A protein surface made of exposed strands, a helix and a glycine-rich loop poses a mixed chemical problem. A binder must cover nonpolar side chains while finding hydrogen-bond partners for the backbone groups and charges that it shields from water. The target here was such a surface on a sensor histidine kinase from Actinomycetes, possibly a single domain of it, and the binder was a 118-residue nanobody.

Target sequence: MAEAGVYVRLEVSGPAGATPPPAVELTGYRIIQESLTNVLRHGGARQATVHVRWEPDGVLITVTNPLTAPPTGEGGSGIPGMRDRVLALGGEFAAGPVSCAAFEVRAHLPIKGPS

Starting nanobody: EVQLVESGGGLVQPGGSLRLSCAASGYTFNRYEIGWYRQAPGKGREFVAAIIGPSATEYADSVKGRFTISRDNSKNTVYLQMNSLRAEDTAVYYCAAHHILRPGVDYWGQGTQVTVSS

Structure prediction before any mutation:
């Protein structure tokens, strides 16, 4: 029997046939995995929405989960590691409450590198 | 190329159970959402359930609490345990694989018939 986990909704948008370069693929996967692990460890409600949106210059990944109580402990979340990975690719990273009821991890991973 | 082969469909009475299997060839384990869609006669395909990684799952509201998706990584196989089956669950069930960063379903199985009838 599978253990209790995170109920997730995954939505991916972008042009047909879009394929991430290997560094973006690895980093994107890690951001999603670590964010869902955070929901499992720290979320009162074990639910999350994952959006992956392809843009001309990169991939925007957003992981949102509900907050069932005010946030009180942000330590041990993996967020510094995720930020470091995104910044190493030249991307943009943010994480935190986006309302009193929701927390969001947002990462923009560049695809078409500096020319 | 990834190939998906479904099995486990059949005829079952209302209230009964079936377990569907989706065996994947080609390596899909870590980077794909693997899941199930179904298509009833005269209807479009509808999402049923999917699993991402070891423990993240998604279910359609119509099956939540009755169906359970799981995976066996050693066999590269995803299972759909269907309990408390109803006539409206009658459909062809398709396994599908979707790279978690790519839009759209990348691979479809051939389908397996599930019929719930007295």
């Amino acid at each position: 029997m599978a253990e209790a986990g995170v109920y997730v909704r995954l939505e991916v948008s972008g042009p047909a046939g879009a394929t991430p370069p290997p560094a973006v693929e690895l980093t994107g996967y890690r951001i999603i995995q670590e964010s869902l692990t955070n929901v499992l460890r720290h979320g009162g409600a074990r639910q999350a929405t994952v959006h992956v949106r392809w843009e001309p210059d990169g991939v925007l990944i957003t992981v949102t989960n509900p907050l069932t109580a005010p946030p009180t402990g942000e330590g041990g979340s993996g967020i510094p590691g995720m930020r470091d990975r995104v910044l190493a690719l030249g991307g943009e990273f943010a994480a935190g409450p986006v309302s009193c009821a929701a927390f969001e991890v947002r990462a923009h991973l560049p695809i078409k590198g500096p020319s | 190329e990834v190939q998906l082969v479904e099995s486990g469909g059949g005829l079952v009475q209302p209230g009964g159970s079936l377990r569907l299997s989706c065996a994947a060839s080609g390596y899909t384990f870590n980077r794909y959402e693997i899941g199930w869609y179904r298509q009833a006669p005269g209807k479009g395909r509808e999402f049923v359930a999917a699993i991402i990684g070891p423990s993240a799952t998604e279910y359609a509201d119509s099956v939540k609490g009755r169906f359970t998706i799981s995976r066996d990584n050693s066999k590269n196989t995803v299972y759909l345990q269907m309990n408390s089956l109803r006539a409206e669950d009658t459909a062809v069930y398709y396994c599908a694989a979707h790279h978690i960063l790519r839009p759209g379903v990348d691979y479809w199985g051939q389908g397996t018939q599930v019929t719930v009838s007295s």

All structures and outcomes below were computed, and none was measured in an experiment. Residues are numbered sequentially along each chain, without an antibody numbering scheme.

In the starting model, the binder's CDR2 lay along the target strand bearing V6 and V8. CDR1 reached target L10 and the helix residue E25, while CDR3 spread from that helix to the target loop around A18. A script chose the edits, and each mutant was made from the best design so far, the incumbent, and compared with it.

The edit P103→L sharply lowered the predicted affinity. Binder P103, in CDR3, had rested against target V12, G14 and A18, whereas the mutant could not be placed reliably. Proline restricts the backbone, so its loss may have unsettled the shape of CDR3.

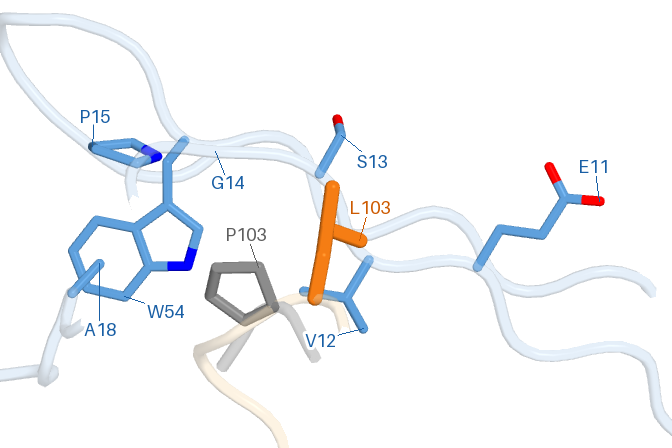
P103→L overlaid on the incumbent's pose, with the old side chain gray, the new one orange and target residues, including V12, G14 and A18, blue. Only one of the repeated predictions is pictured each time, with dashes for its possible hydrogen bonds; some don't hold up in repeat predictions, and the text doesn't count them.

With G53→M adopted, the target was expected to be held more tightly. The CDR2 glycine had made no consistent contact, but methionine reached Q33 and L36 on the target helix. Its flexible, largely nonpolar side chain probably covered unused surface, outweighing a lost contact between binder P103 and target A18. This mutant became the incumbent.

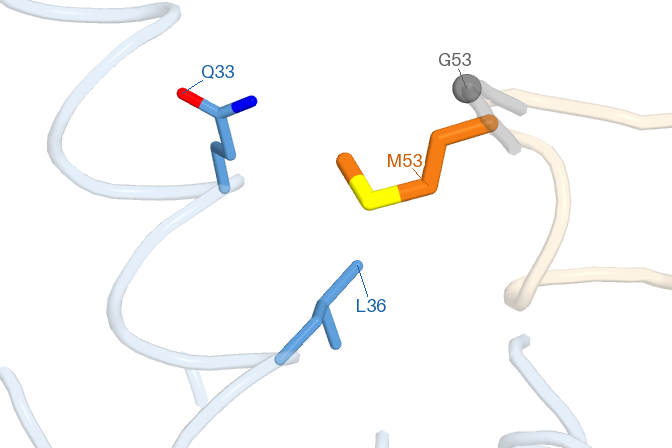
G53→M beside target Q33 and L36.

The edit L101→P seemed to hurt predicted binding badly. Binder L101 had nestled among target P20, E25, G28 and V52, with its backbone hydrogen-bonded to target W54. No dependable pose emerged with proline, which may have both underfilled the site and distorted the loop.

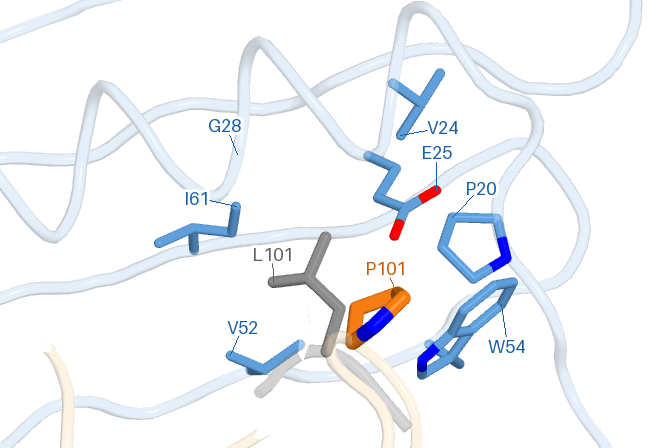
L101→P overlaid on the incumbent's pose, among target P20, E25, V52 and W54.

The R31→D mutant, set against the incumbent, was a weaker binder in the model. The CDR1 arginine had lain against target E25 and Y29, forming a salt bridge with the former. Aspartate only grazed Y29, and its negative charge was presumably unwelcome near E25. New contacts from binder E58 to target R9 and L10 did not compensate.

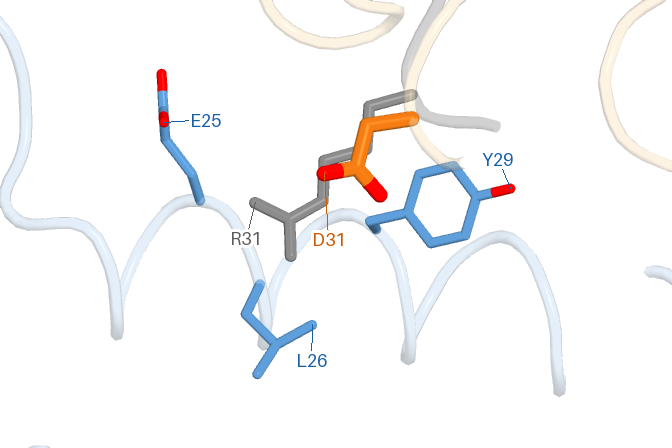
R31→D beside target E25, L26 and Y29.

As for P103→D, the binder ended up with far worse predicted binding. Aspartate kept the contact with target V12 but lost that with G14. Placing a carboxylate beside a nonpolar side chain probably added a desolvation cost to the loss of the proline ring.

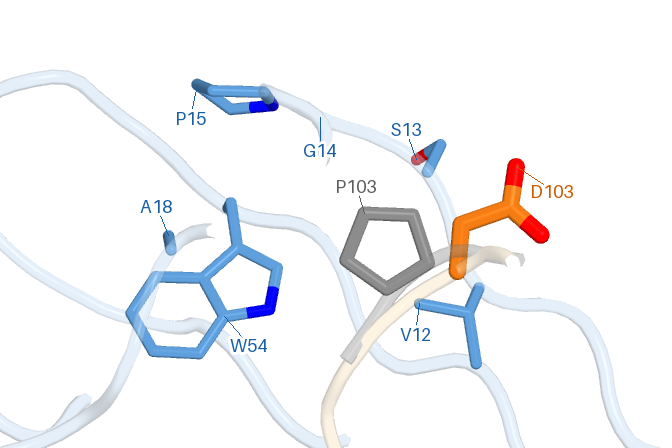
P103→D near target V12, G14 and W54.

The binder bearing P103→A was predicted to stick less well than the incumbent. Alanine exchanged packing against target V12 and G14 for a main-chain hydrogen bond to target G17. Elsewhere, binder E58 gained contacts with target R9 and L10, and binder R31 lost its packing against target E25. The penalty was milder than with leucine or aspartate, suggesting that a small, neutral replacement was easier to accommodate.

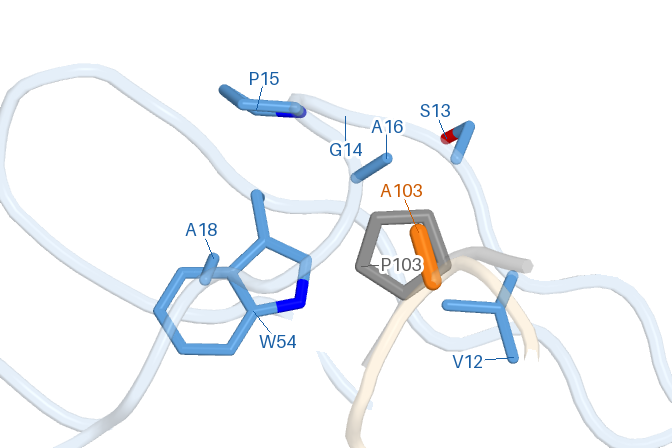
P103→A near target V12, G14 and A18.

Together, L101→V/P103→I greatly lowered the computed affinity. The original residues had engaged the target around V52 and V12, respectively, and the mutant had no trustworthy pose. Both replacements were β-branched and may have suited the loop poorly, but their effects could not be separated.

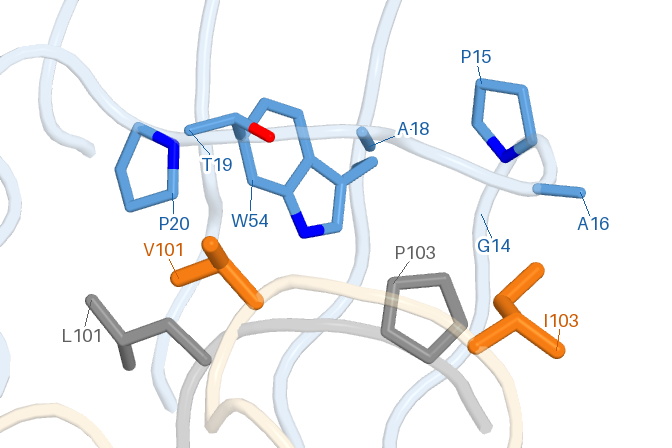
L101→V/P103→I overlaid on the incumbent's pose, near target G14, P20 and W54.

Had E33→D been adopted, the target would have been held far more weakly, according to the prediction. Binder E33, in CDR1, had leaned on target L10, and with aspartate the complex could not be modelled with confidence. The edit preserved the charge and removed only a methylene group, so reach or geometry seemed to matter.

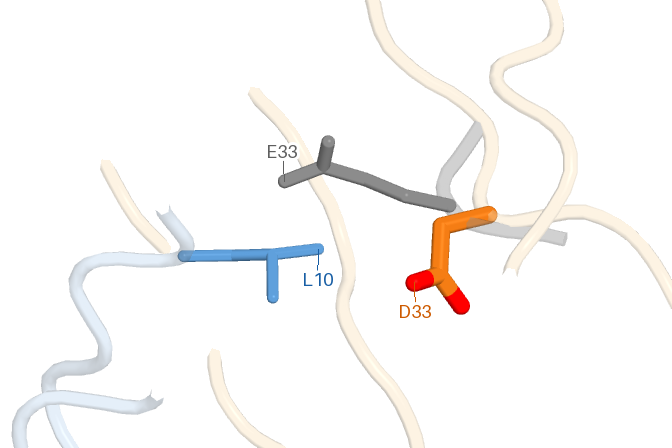
E33→D overlaid on the incumbent's pose, beside target L10.

The pair E33→D/P103→I appeared to damage modelled binding severely. No reliable arrangement replaced the old contacts with target L10, V12 and G14. Because E33→D alone had been so costly, this mutant said little about the isoleucine.

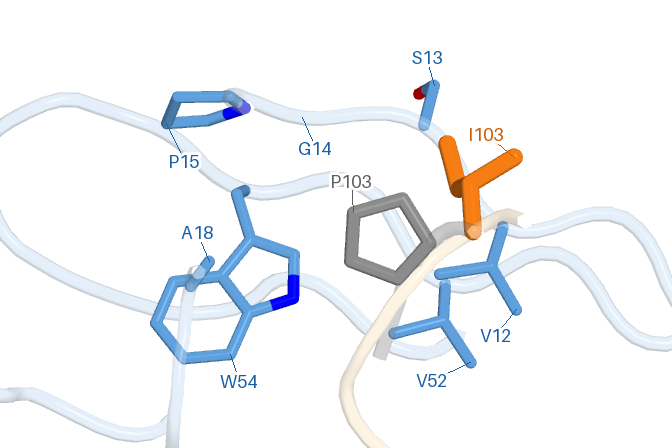
P103→I from the double mutant, overlaid on the incumbent's pose near target V12, G14 and W54.

Compared with the incumbent, the R31→F/I34→M mutant was a stronger predicted binder. Phenylalanine gave up the salt bridge but lay across target E25, L26 and Y29, suggesting that an aromatic ring could serve this helix in place of a complementary charge. Binder position 34 made no lasting target contact before or after, although an indirect effect remained possible, and neither edit was tested alone. Among other shifts, binder A56 gained contact with target V8, and binder L101 traded target E25 for I61. Both edits were carried forward.

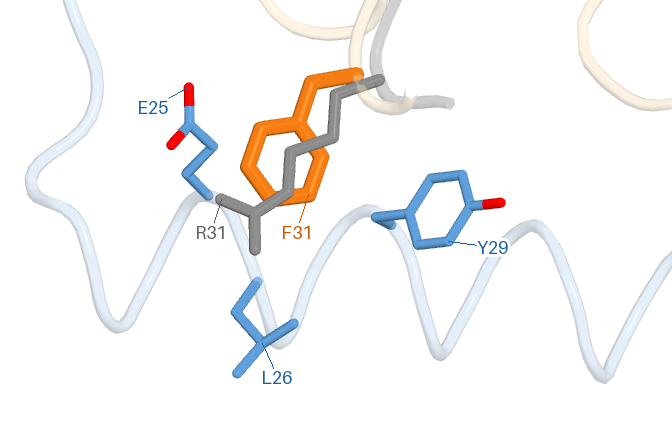
R31→F from the double mutant, beside target E25, L26 and Y29.

With E58→W, the binder ended up binding about as well as before in the model. Tryptophan kept the CDR2 glutamate's contacts with target V8 and R9 and added Y7. Covering more of this strand evidently brought no net benefit, and the incumbent stayed.

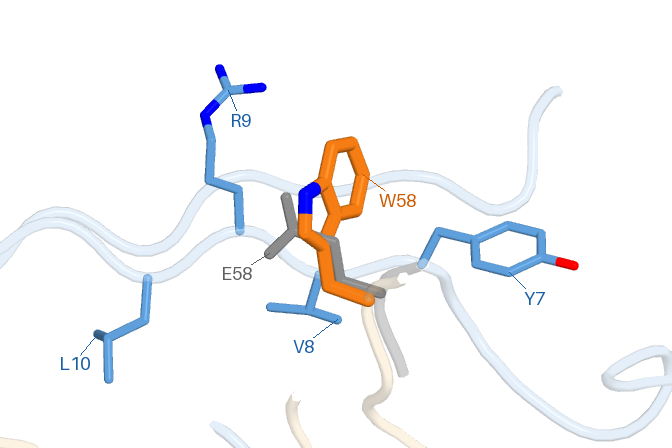
E58→W along target Y7, V8 and R9.

The binder carrying H99→Y was expected to stick far worse than the incumbent. Like the CDR3 histidine, tyrosine touched target E25 and hydrogen-bonded to it, but the contact with target P20 vanished. Binder L101 also lost target P20 and I61 while regaining E25. The larger ring may have displaced its neighbours even as it preserved the hydrogen bond.

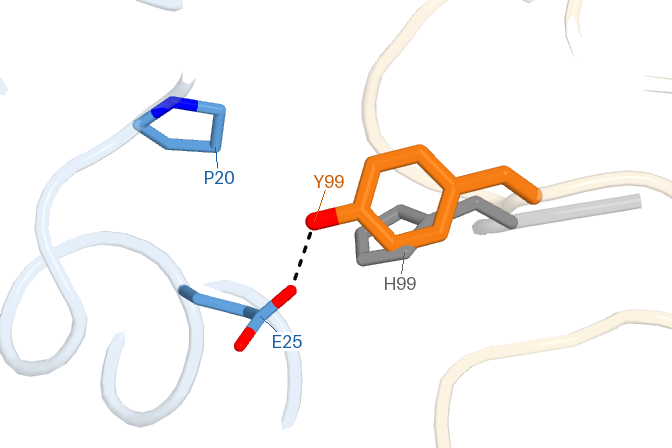
H99→Y beside target P20 and E25.

The effect of L101→T was a steep fall in predicted affinity. In this incumbent, leucine had sat among target P20, V24, V52 and I61, and the mutant gave no credible pose. A shorter side chain with a hydroxyl group was probably a poor match for that nonpolar hollow.

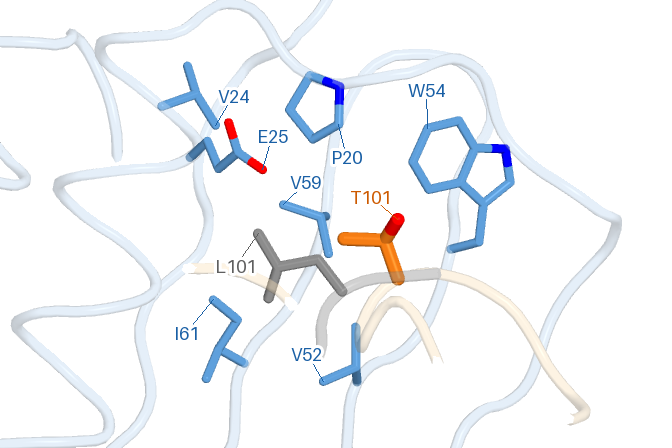
L101→T among target P20, V24, V52 and I61.

Adopting E58→N was predicted to tighten the hold on the target. Glutamate had lain against target V8 and R9, whereas asparagine met Y7 and V8 and hydrogen-bonded to the V8 backbone. A short, neutral amide can both donate and accept hydrogen bonds, which plausibly suited the exposed strand. Binder T57 lost its own backbone bond to target V8, while binder L101 gained target E25 and G28. This mutant became the incumbent.

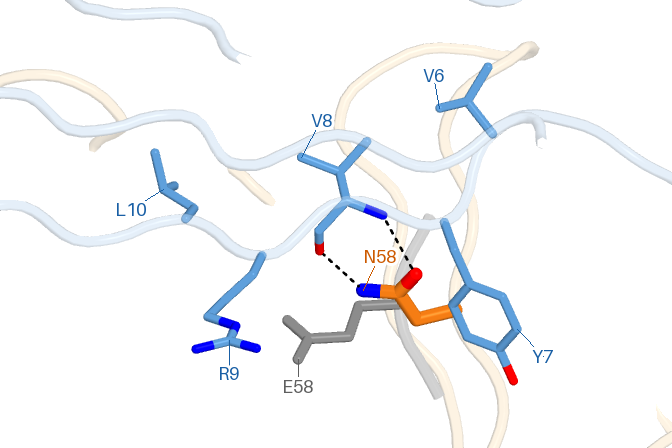
E58→N along target Y7, V8 and R9.

The combination T57→S/H99→N seemed to hurt computed binding. Serine kept the main-chain bond to target V6 and restored that to V8. Asparagine still hydrogen-bonded to target E25 but no longer packed against it, and binder R102 lost its bond to target A18. Looser CDR3 contacts may have outweighed the gain on the strand, though neither edit could be blamed alone.

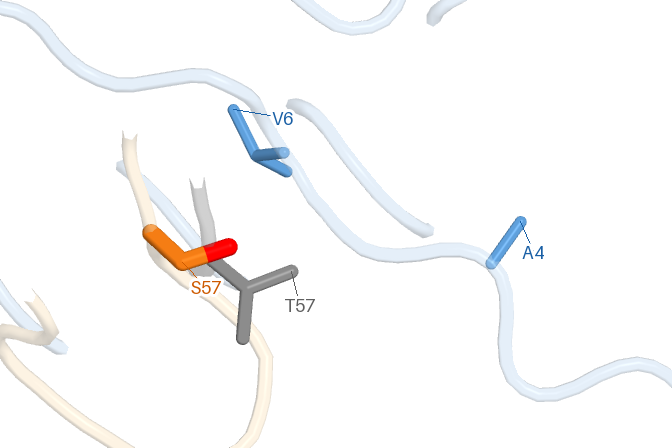
T57→S from the double mutant, near target A4 and V6.

The N58→I mutant, set against the incumbent, was a much weaker binder by prediction. Isoleucine touched only target Y7, and its side chain could not replace the hydrogen bond to V8. Binder R102 also lost its bonds to target G17 and A18, hinting that the disturbance spread across the interface.

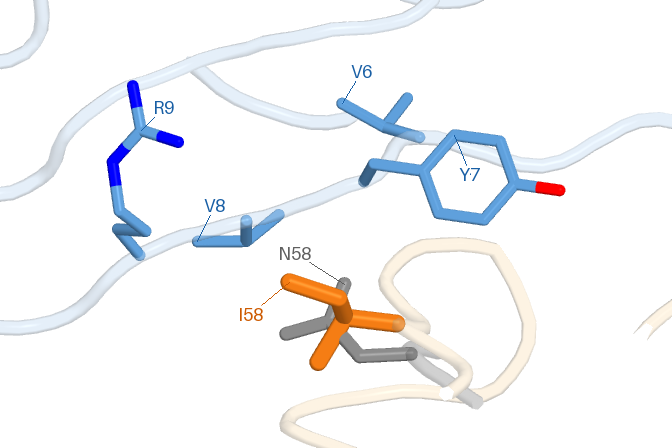
N58→I along target V6, Y7 and V8.

As for N58→D/R102→V, modelled binding ended up worse. Aspartate merely brushed target Y7 and V8, without the amide's hydrogen bond. Valine rested against target G17, A18 and P20 but lacked arginine's hydrogen bonds to G17, A18 and T19. Either loss could have accounted for the decline.

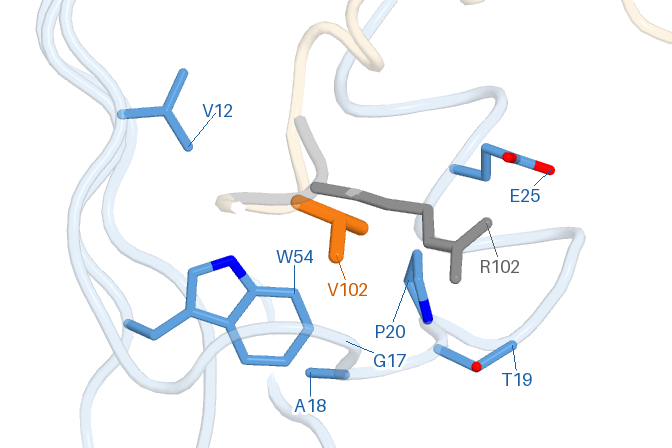
R102→V from the double mutant, near target G17, A18, T19 and P20.

The binder bearing L101→A was predicted to stick far less well than the incumbent. Leucine had contacted target E25, G28 and V52, and the alanine mutant could not be positioned with any certainty. As with proline and threonine, the likely cause was too little nonpolar reach.

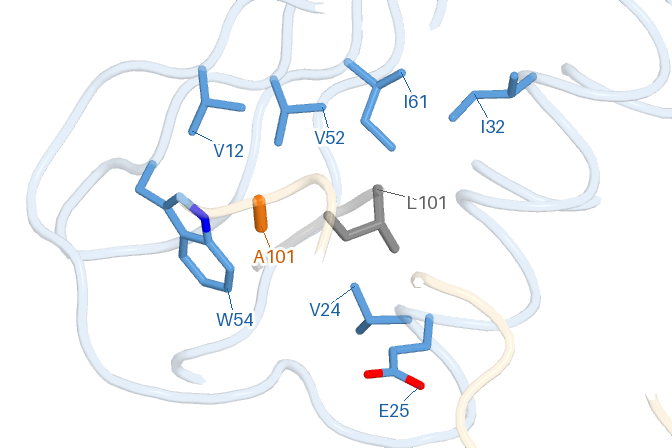
L101→A among target V24, E25, V52 and I61.

The best design overall therefore carried R31→F/I34→M/G53→M/E58→N. Its predicted binding was far better than that of the starting nanobody, although the interface was modelled with only moderate confidence.

Final nanobody: EVQLVESGGGLVQPGGSLRLSCAASGYTFNFYEMGWYRQAPGKGREFVAAIIMPSATNYADSVKGRFTISRDNSKNTVYLQMNSLRAEDTAVYYCAAHHILRPGVDYWGQGTQVTVSS

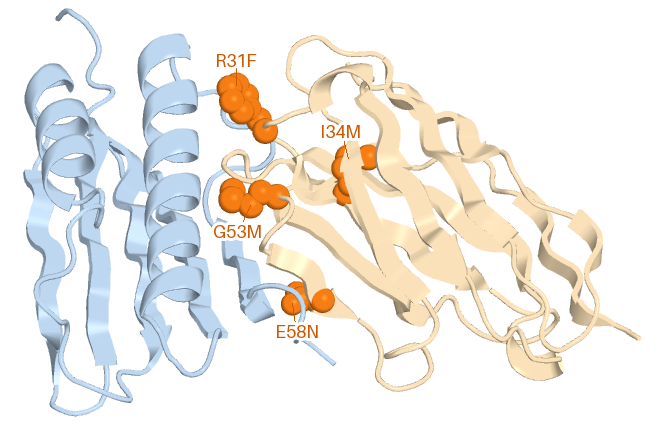
The final complex, with the target pale blue, the binder pale orange and the side chains that differ from the start as orange spheres.

For this target, the predictions favored a binder that kept its CDR3 core: leucine at 101 for the hollow by target V52, proline at 103 against the target around V12 and G14, and histidine at 99 beside target E25. Arginine at 102 supplied hydrogen bonds to the target loop, though it was never tested alone. Around that core, they favored a full-length glutamate at binder position 33, a methionine at 53 to reach the helix, and a small amide at 58 to bond with the strand backbone. An aromatic ring at 31 was favored in company with methionine at 34. The changes to avoid, by these predictions, were shortening binder residues 33 or 101, replacing P103, enlarging H99 to tyrosine, and placing aspartate at 31 or isoleucine at 58.